Antibody Fv design against a Streptomyces SseB family protein

The target is an SseB family protein from an unclassified Streptomyces, possibly a single domain of it.

Target sequence: MLGEFRRTAVLVPIDPYGGLWSAHQGGVRWICAFSNEETLARFARTLEDAHRTWEYRTILGARLLDVLVPKLGVPAGVALDAGSEEGVLFPPVEGVVPASAVVDLGGGK

Starting Fv, numbered sequentially along each chain: VH: QVQLVQSGAEVKKPGSSVKVSCKTSGGRFSNAMINWVRQAPGQGPEWMGRVYTSVDYTNYAQKFQGRITITADKSTSTAYMELSSLTSEDTAIYYCARASFAILPFGFGYWGQGTLVTVSS VL: QSVLTQPPSASGTPGQRVTISCSGSSSNIGSNGVNWYQHLPGTAPKLLMSSNNKRASGVPARFSGSKSGTSASLAISGLRSEDEADYYCASVDYSGFTNVFGGGTKLTVL

Structure prediction before any mutation:
Amino acid sequence: MLGEFRRTAVLVPIDPYGGLWSAHQGGVRWICAFSNEETLARFARTLEDAHRTWEYRTILGARLLDVLVPKLGVPAGVALDAGSEEGVLFPPVEGVVPASAVVDLGGGK
Amino acid sequence: QVQLVQSGAEVKKPGSSVKVSCKTSGGRFSNAMINWVRQAPGQGPEWMGRVYTSVDYTNYAQKFQGRITITADKSTSTAYMELSSLTSEDTAIYYCARASFAILPFGFGYWGQGTLVTVSS
Amino acid sequence: QSVLTQPPSASGTPGQRVTISCSGSSSNIGSNGVNWYQHLPGTAPKLLMSSNNKRASGVPARFSGSKSGTSASLAISGLRSEDEADYYCASVDYSGFTNVFGGGTKLTVL
């Protein structure tokens, strides 16, 4: 799962200020990423502004986890394909993000 | 439709361990976030921990750290929770729950039927 | 002792509006969303509301939720006898990504 994600290019919506669109849940900022335009459109339909035109960047999963997550400076992870039961969470834990971005979630592998 | 089916009720002696199973069906197990919650008589629910099956990572409530182990077997789509050093205070109904991802990555949308564990001497 | 505080009981008559409060702290409700669960004894709990005010699939519009500061509220309008159940609020505590629950409110429909 993780290795496949890291080798996959994903769509990341861009907010009006040029930043990565994200949602805050459980003390973690979740960067919302999508496998393709269909999964992005499905997510967009769950929002109040379903008619909004989505601008996005295509980013390698590994770059998202290794470079962009650490740059946020807050506890952050990736939510792939939110709005679908096929979605996947990549939490900010050891083995998923670089050591500098790891957050202690009170457990371990 | 996602379903979670738990193992049957258990009666245990103090100091022993219990391992409760949670078999899932109707969904993809490789991307699951499976949580364990217990409810003792006359008490509210108490979250015990979770496993992220996508990355094989576990997160435990501090209260249970050191005596709880949560695992997942992807080949059988089954999660397990083992609690050791049982006391009478561990008598409760134990639930597994899968987080719903349809809206946000938070909220337990699918629950097992519960497993009663009774600890008595 | 539950982390989140709820009244232990609530009651109403059919057709009335009833509210169930939930009180937490800055590290949970104050910083995170609130979920609500309906629990009928002898059955599995059911997710009723997520993210404060988002009804789960199949939940009637007469259920609504809100959050203000470190408190949340579940409201049930047009109360029906089938609404008689235990109701639990839940949230995530910031410091450990732990889930925390209320002690529950037993709703009786008179």

The structures here are computed, so every effect on binding is a prediction, not a measurement.

Trial 1 makes VH F101L and VL Y94S, and predicted binding is greatly improved over the start. In CDR-H3, leucine keeps the phenylalanine's contacts with target G87, V88 and L89, while in CDR-L3 serine trades packing against target G27 for a hydrogen bond between backbones. Smaller side chains may let the loops sit closer, though neither mutation is tested alone. This design becomes the reference.

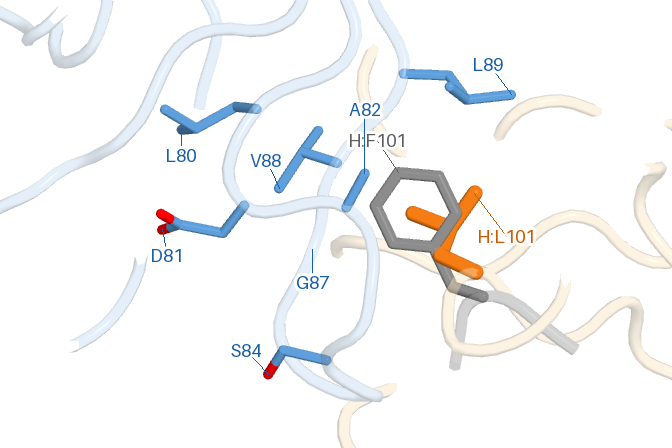
VH F101L near target G87, V88 and L89, with the old side chain gray, the new one orange and the target blue. The close-ups each come from a single predicted structure, whose polar contacts are dashed; a bond that most other predictions lack is treated as absent in the text.

In trial 2, VL F97Y ranks far lower than the reference. The CDR-L3 phenylalanine lies against target V28, W30, P92 and L105, and tyrosine loses W30 and P92. This nonpolar patch probably accommodates a hydroxyl poorly.

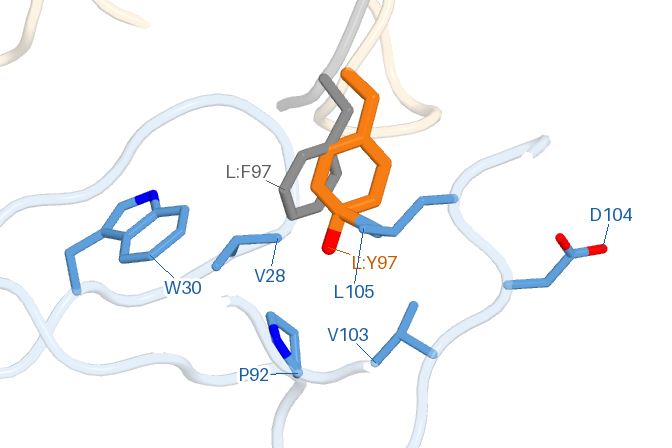
VL F97Y with target V28, W30, P92 and L105.

Trial 3, VH S30E/F106L, sharply reduces predicted binding. S30 in CDR-H1 grazes target M1, and glutamate finds no lasting partner. F106 in CDR-H3 rests on target Q25 and L89, which leucine only brushes. Backbone hydrogen bonds from VH N31 and S54 to the target also go, and either mutation could be responsible.

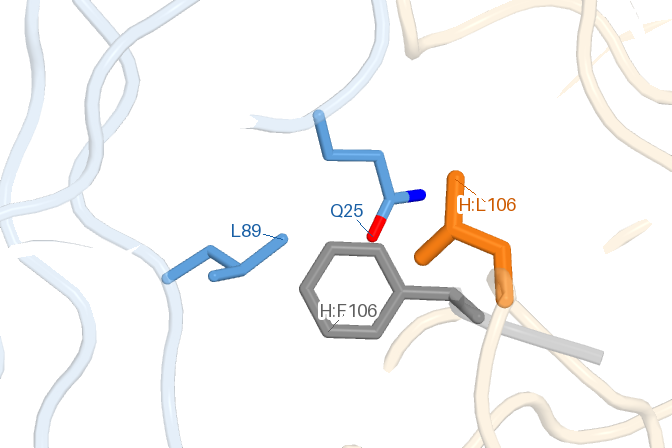
VH F106L with target Q25 and L89.

With VH R28M/P105N/F106P/Y110E, trial 4 ranks far lower. The model cannot place this Fv reliably, so its contacts are unknown. Methionine cannot replace the salt bridge from VH R28 to target E86, and proline lacks the aromatic ring of F106, but the cause cannot be singled out.

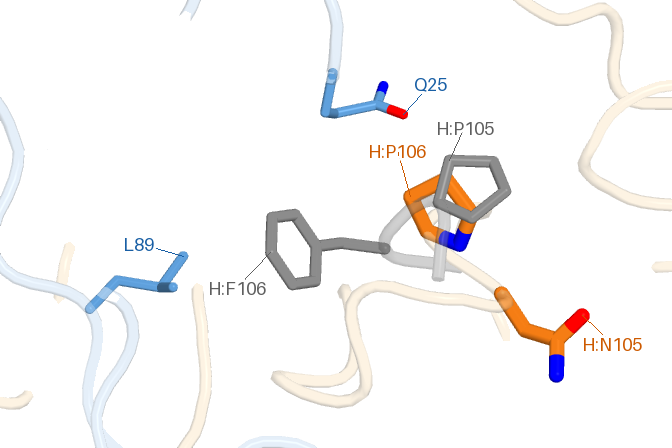
VH F106P and P105N with target Q25 and L89.

Predicted binding is reduced in trial 5, VH L104K. Neither side chain at this CDR-H3 position holds a contact with the target, yet VH N31 loses its hydrogen bonds to target E85 and G87. Any effect is probably indirect, perhaps through loop shape.

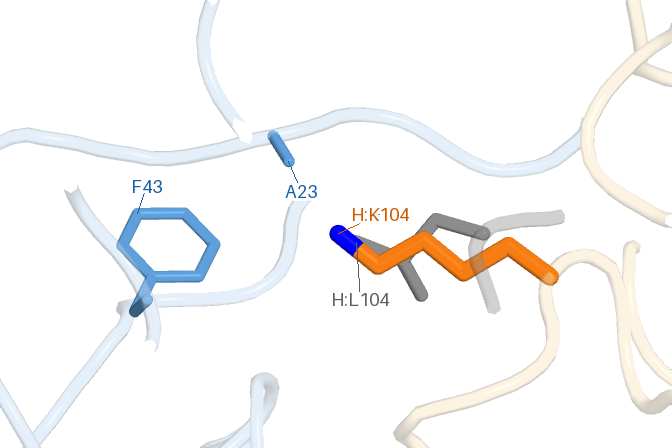
VH L104K with target A23 and F43.

Trial 6 tries VH A102Y and ranks about level with the reference, which stays. Alanine in CDR-H3 touches target S84, whereas tyrosine lies against G83 and E85. There seems to be room for a ring here, but no net benefit.

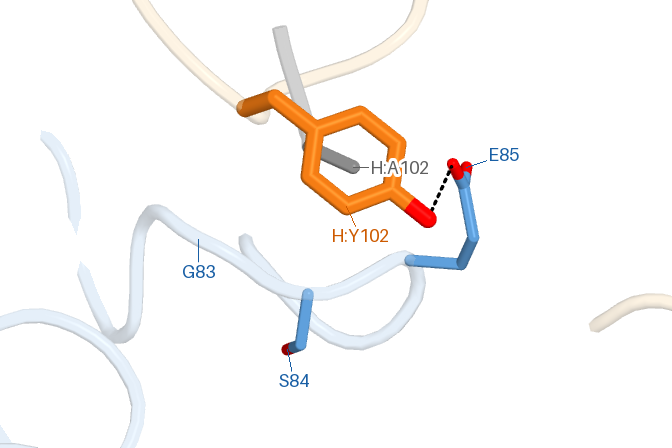
VH A102Y with target G83, S84 and E85.

VH F106V, in trial 7, leaves predicted binding essentially unchanged and is not kept. Valine gives up the ring's contacts with target Q25 and L89, while VH L104 gains one with target A82. The contacts do not clearly explain why the loss is tolerated.

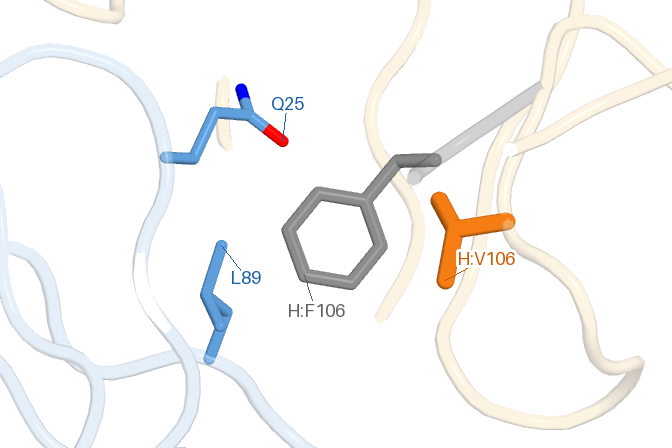
VH F106V with target Q25 and L89.

Trial 8 makes VH Y52F, which ranks higher and becomes the reference. Both rings sit in CDR-H2 against target L89 and P91. Removing the hydroxyl plausibly avoids the cost of stripping water from a polar group beside these nonpolar residues.

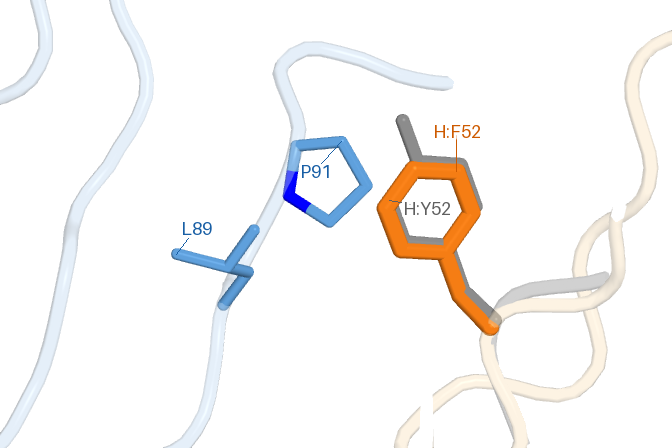
VH Y52F with target L89 and P91.

In trial 9, VH Y57V with VL F97W greatly reduces predicted binding. No dependable binding geometry emerges. In the reference, Y57 of CDR-H2 spans target V93, L105 and G108, and F97 meets target V28, W30 and L105. Valine may be too short or tryptophan too bulky; the trial cannot separate them.

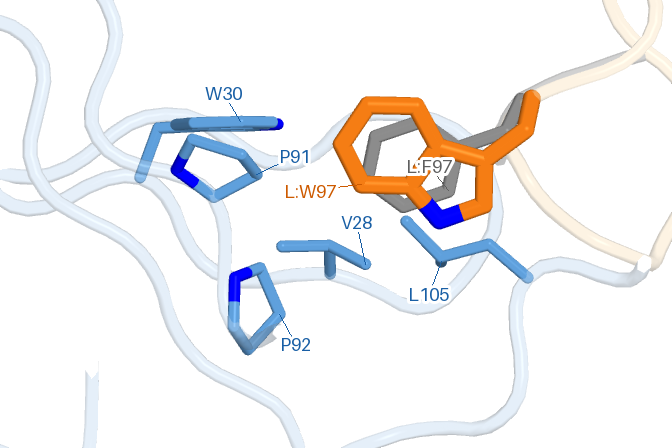
VL F97W with target V28, W30, P92 and L105.

Trial 10, VH R28K, ranks lower. Lysine keeps the positive charge in CDR-H1 but loses the salt bridge to target E86. Arginine's longer reach and broad guanidinium group probably suit this glutamate better.

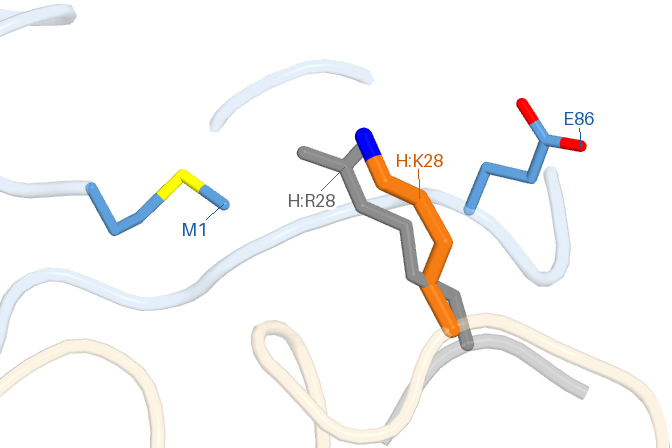
VH R28K with target M1 and E86.

Trial 11 combines VH L101Q/P105T with VL N32H/V92Q, and predicted binding is much reduced. VH Q101 hydrogen bonds to the target L89 backbone but loses A82 and G87, and VH T105, like proline, only skims target Q25. VL H32 replaces a hydrogen bond to target G26 with packing, while VL Q92 does the reverse at Q25. The new polar contacts apparently do not make up for the losses.

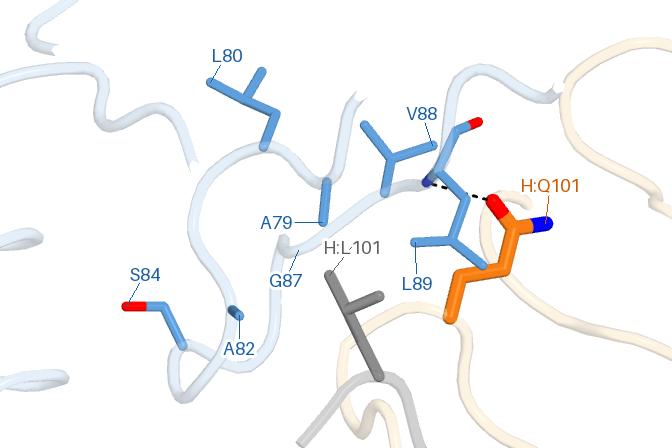
VH L101Q with target A82, G87, V88 and L89.

For VH R28K/T58A in trial 12, predicted binding is about unchanged, and the reference stands. Lysine again loses target E86. In CDR-H2, alanine drops threonine's side-chain hydrogen bond to target G108 but keeps the one between backbones. Since R28K alone ranks lower, T58A may be compensating.

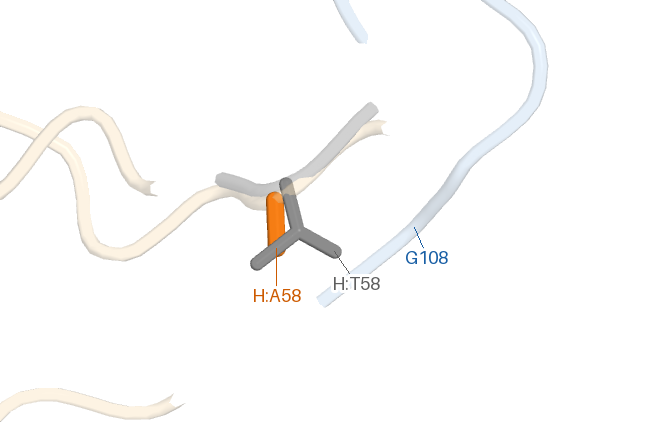
VH T58A with target G108.

Trial 13, VH R28Y, ranks lower. Tyrosine leans on target E86 but has no charge to pair with it. A new salt bridge from VH R98 to target E85 does not appear to make up the difference.

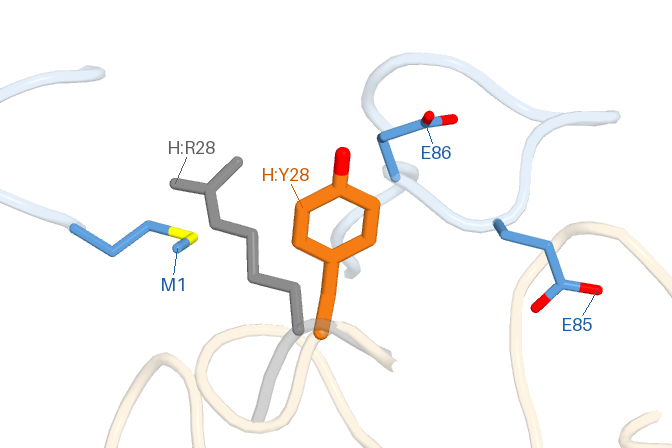
VH R28Y with target M1, E85 and E86.

In trial 14, VH F106M strongly reduces predicted binding. Phenylalanine rests on target L89, while methionine only glances off L89 and Q25. Lost packing is an incomplete explanation, since valine was tolerated in the earlier reference with even less contact.

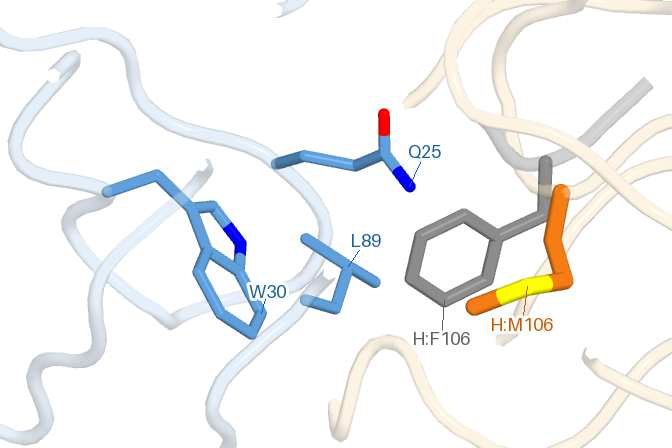
VH F106M with target Q25, W30 and L89.

Trial 15 makes VH S30N/T58A/F106W with VL V92I, and predicted binding is improved. VH N30 settles against target M1, and VH W106 extends from target L89 to Q25 and W30. VH A58 keeps its backbone bond to target G108, and VL I92 meets target Q25 as valine did. Broader packing is a plausible reason, though no single mutation can be credited. All are carried into the new reference.

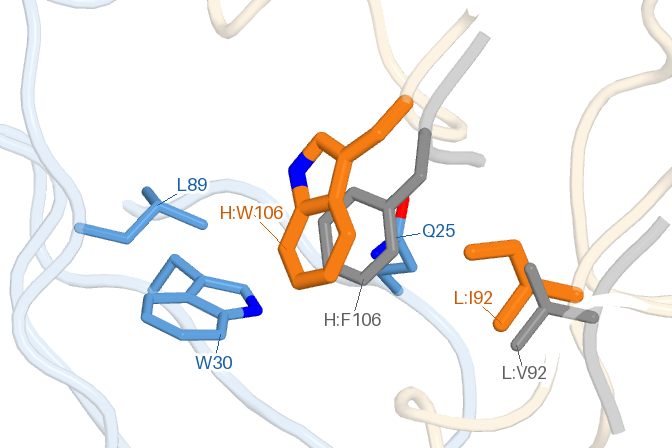
VH F106W and VL V92I with target Q25, W30 and L89.

VL N32Y, in trial 16, ranks far lower. The CDR-L1 asparagine hydrogen bonds to the target G26 backbone, whereas tyrosine covers Q25 to G27 and bonds to G27. Meanwhile VH L101 loses target A82, V88 and L89, suggesting that the bulky ring shifts the Fv and unseats CDR-H3.

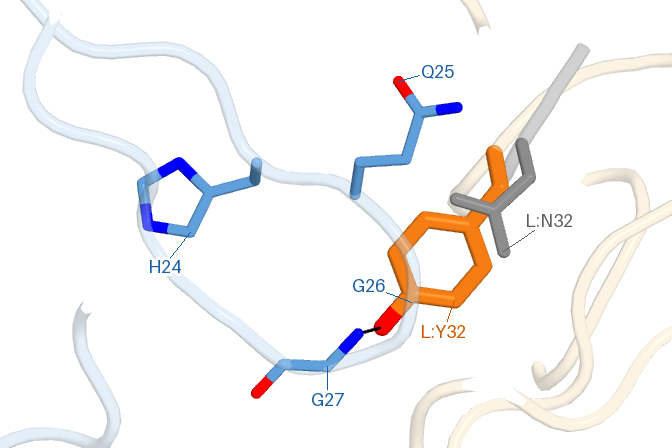
VL N32Y with target Q25, G26 and G27.

Trial 17 makes VH R28N/N31F/S54V/D56Q, and predicted binding is greatly reduced. N28 loses the salt bridge to target E86. F31 touches target M1, V88 and F90 but cannot make asparagine's hydrogen bonds to the E85 and G87 backbone, and V54 likewise loses serine's bond to L89. Q56 gives up only faint contacts with target G108 and K109. Together, the lost polar contacts probably outweigh the added packing.

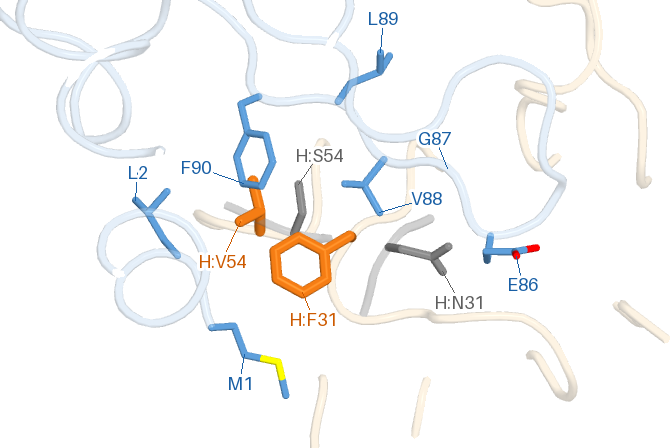
VH N31F and S54V with target M1, G87, V88, L89 and F90.

The best design is that of trial 15, carrying VH S30N/Y52F/T58A/F101L/F106W and VL V92I/Y94S. It ranks far higher than the start, and its interface is modeled with confidence.

Final sequence: VH: QVQLVQSGAEVKKPGSSVKVSCKTSGGRFNNAMINWVRQAPGQGPEWMGRVFTSVDYANYAQKFQGRITITADKSTSTAYMELSSLTSEDTAIYYCARASLAILPWGFGYWGQGTLVTVSS VL: QSVLTQPPSASGTPGQRVTISCSGSSSNIGSNGVNWYQHLPGTAPKLLMSSNNKRASGVPARFSGSKSGTSASLAISGLRSEDEADYYCASIDSSGFTNVFGGGTKLTVL

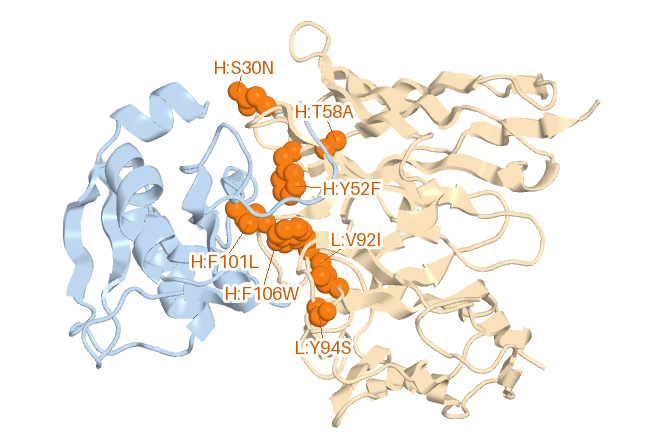
The final complex, with the target pale blue, the Fv pale orange and side chains that differ from the start as orange spheres.

The predictions favor nonpolar side chains around target L89, P91 and W30. Phenylalanine is preferred to tyrosine at both VH 52 and VL 97. Leucine at VH 101 and tryptophan at VH 106 belong to the best combination, though neither is tested alone. VH Y57 and the backbone of VH 58 hold the stretch around target G108, apparently without needing a side-chain hydroxyl at 58.

Around this core, they favor arginine at VH 28 for target E86, and small polar residues facing exposed target backbone: VH N31 at E85 and G87, VH S54 at L89, and VL N32 at G26, with VL S94 bonding to G27 through its own backbone. The mutations to avoid are those that remove the salt bridge or put bulky rings in place of these small residues, along with lysine at VH 104 and methionine at VH 106.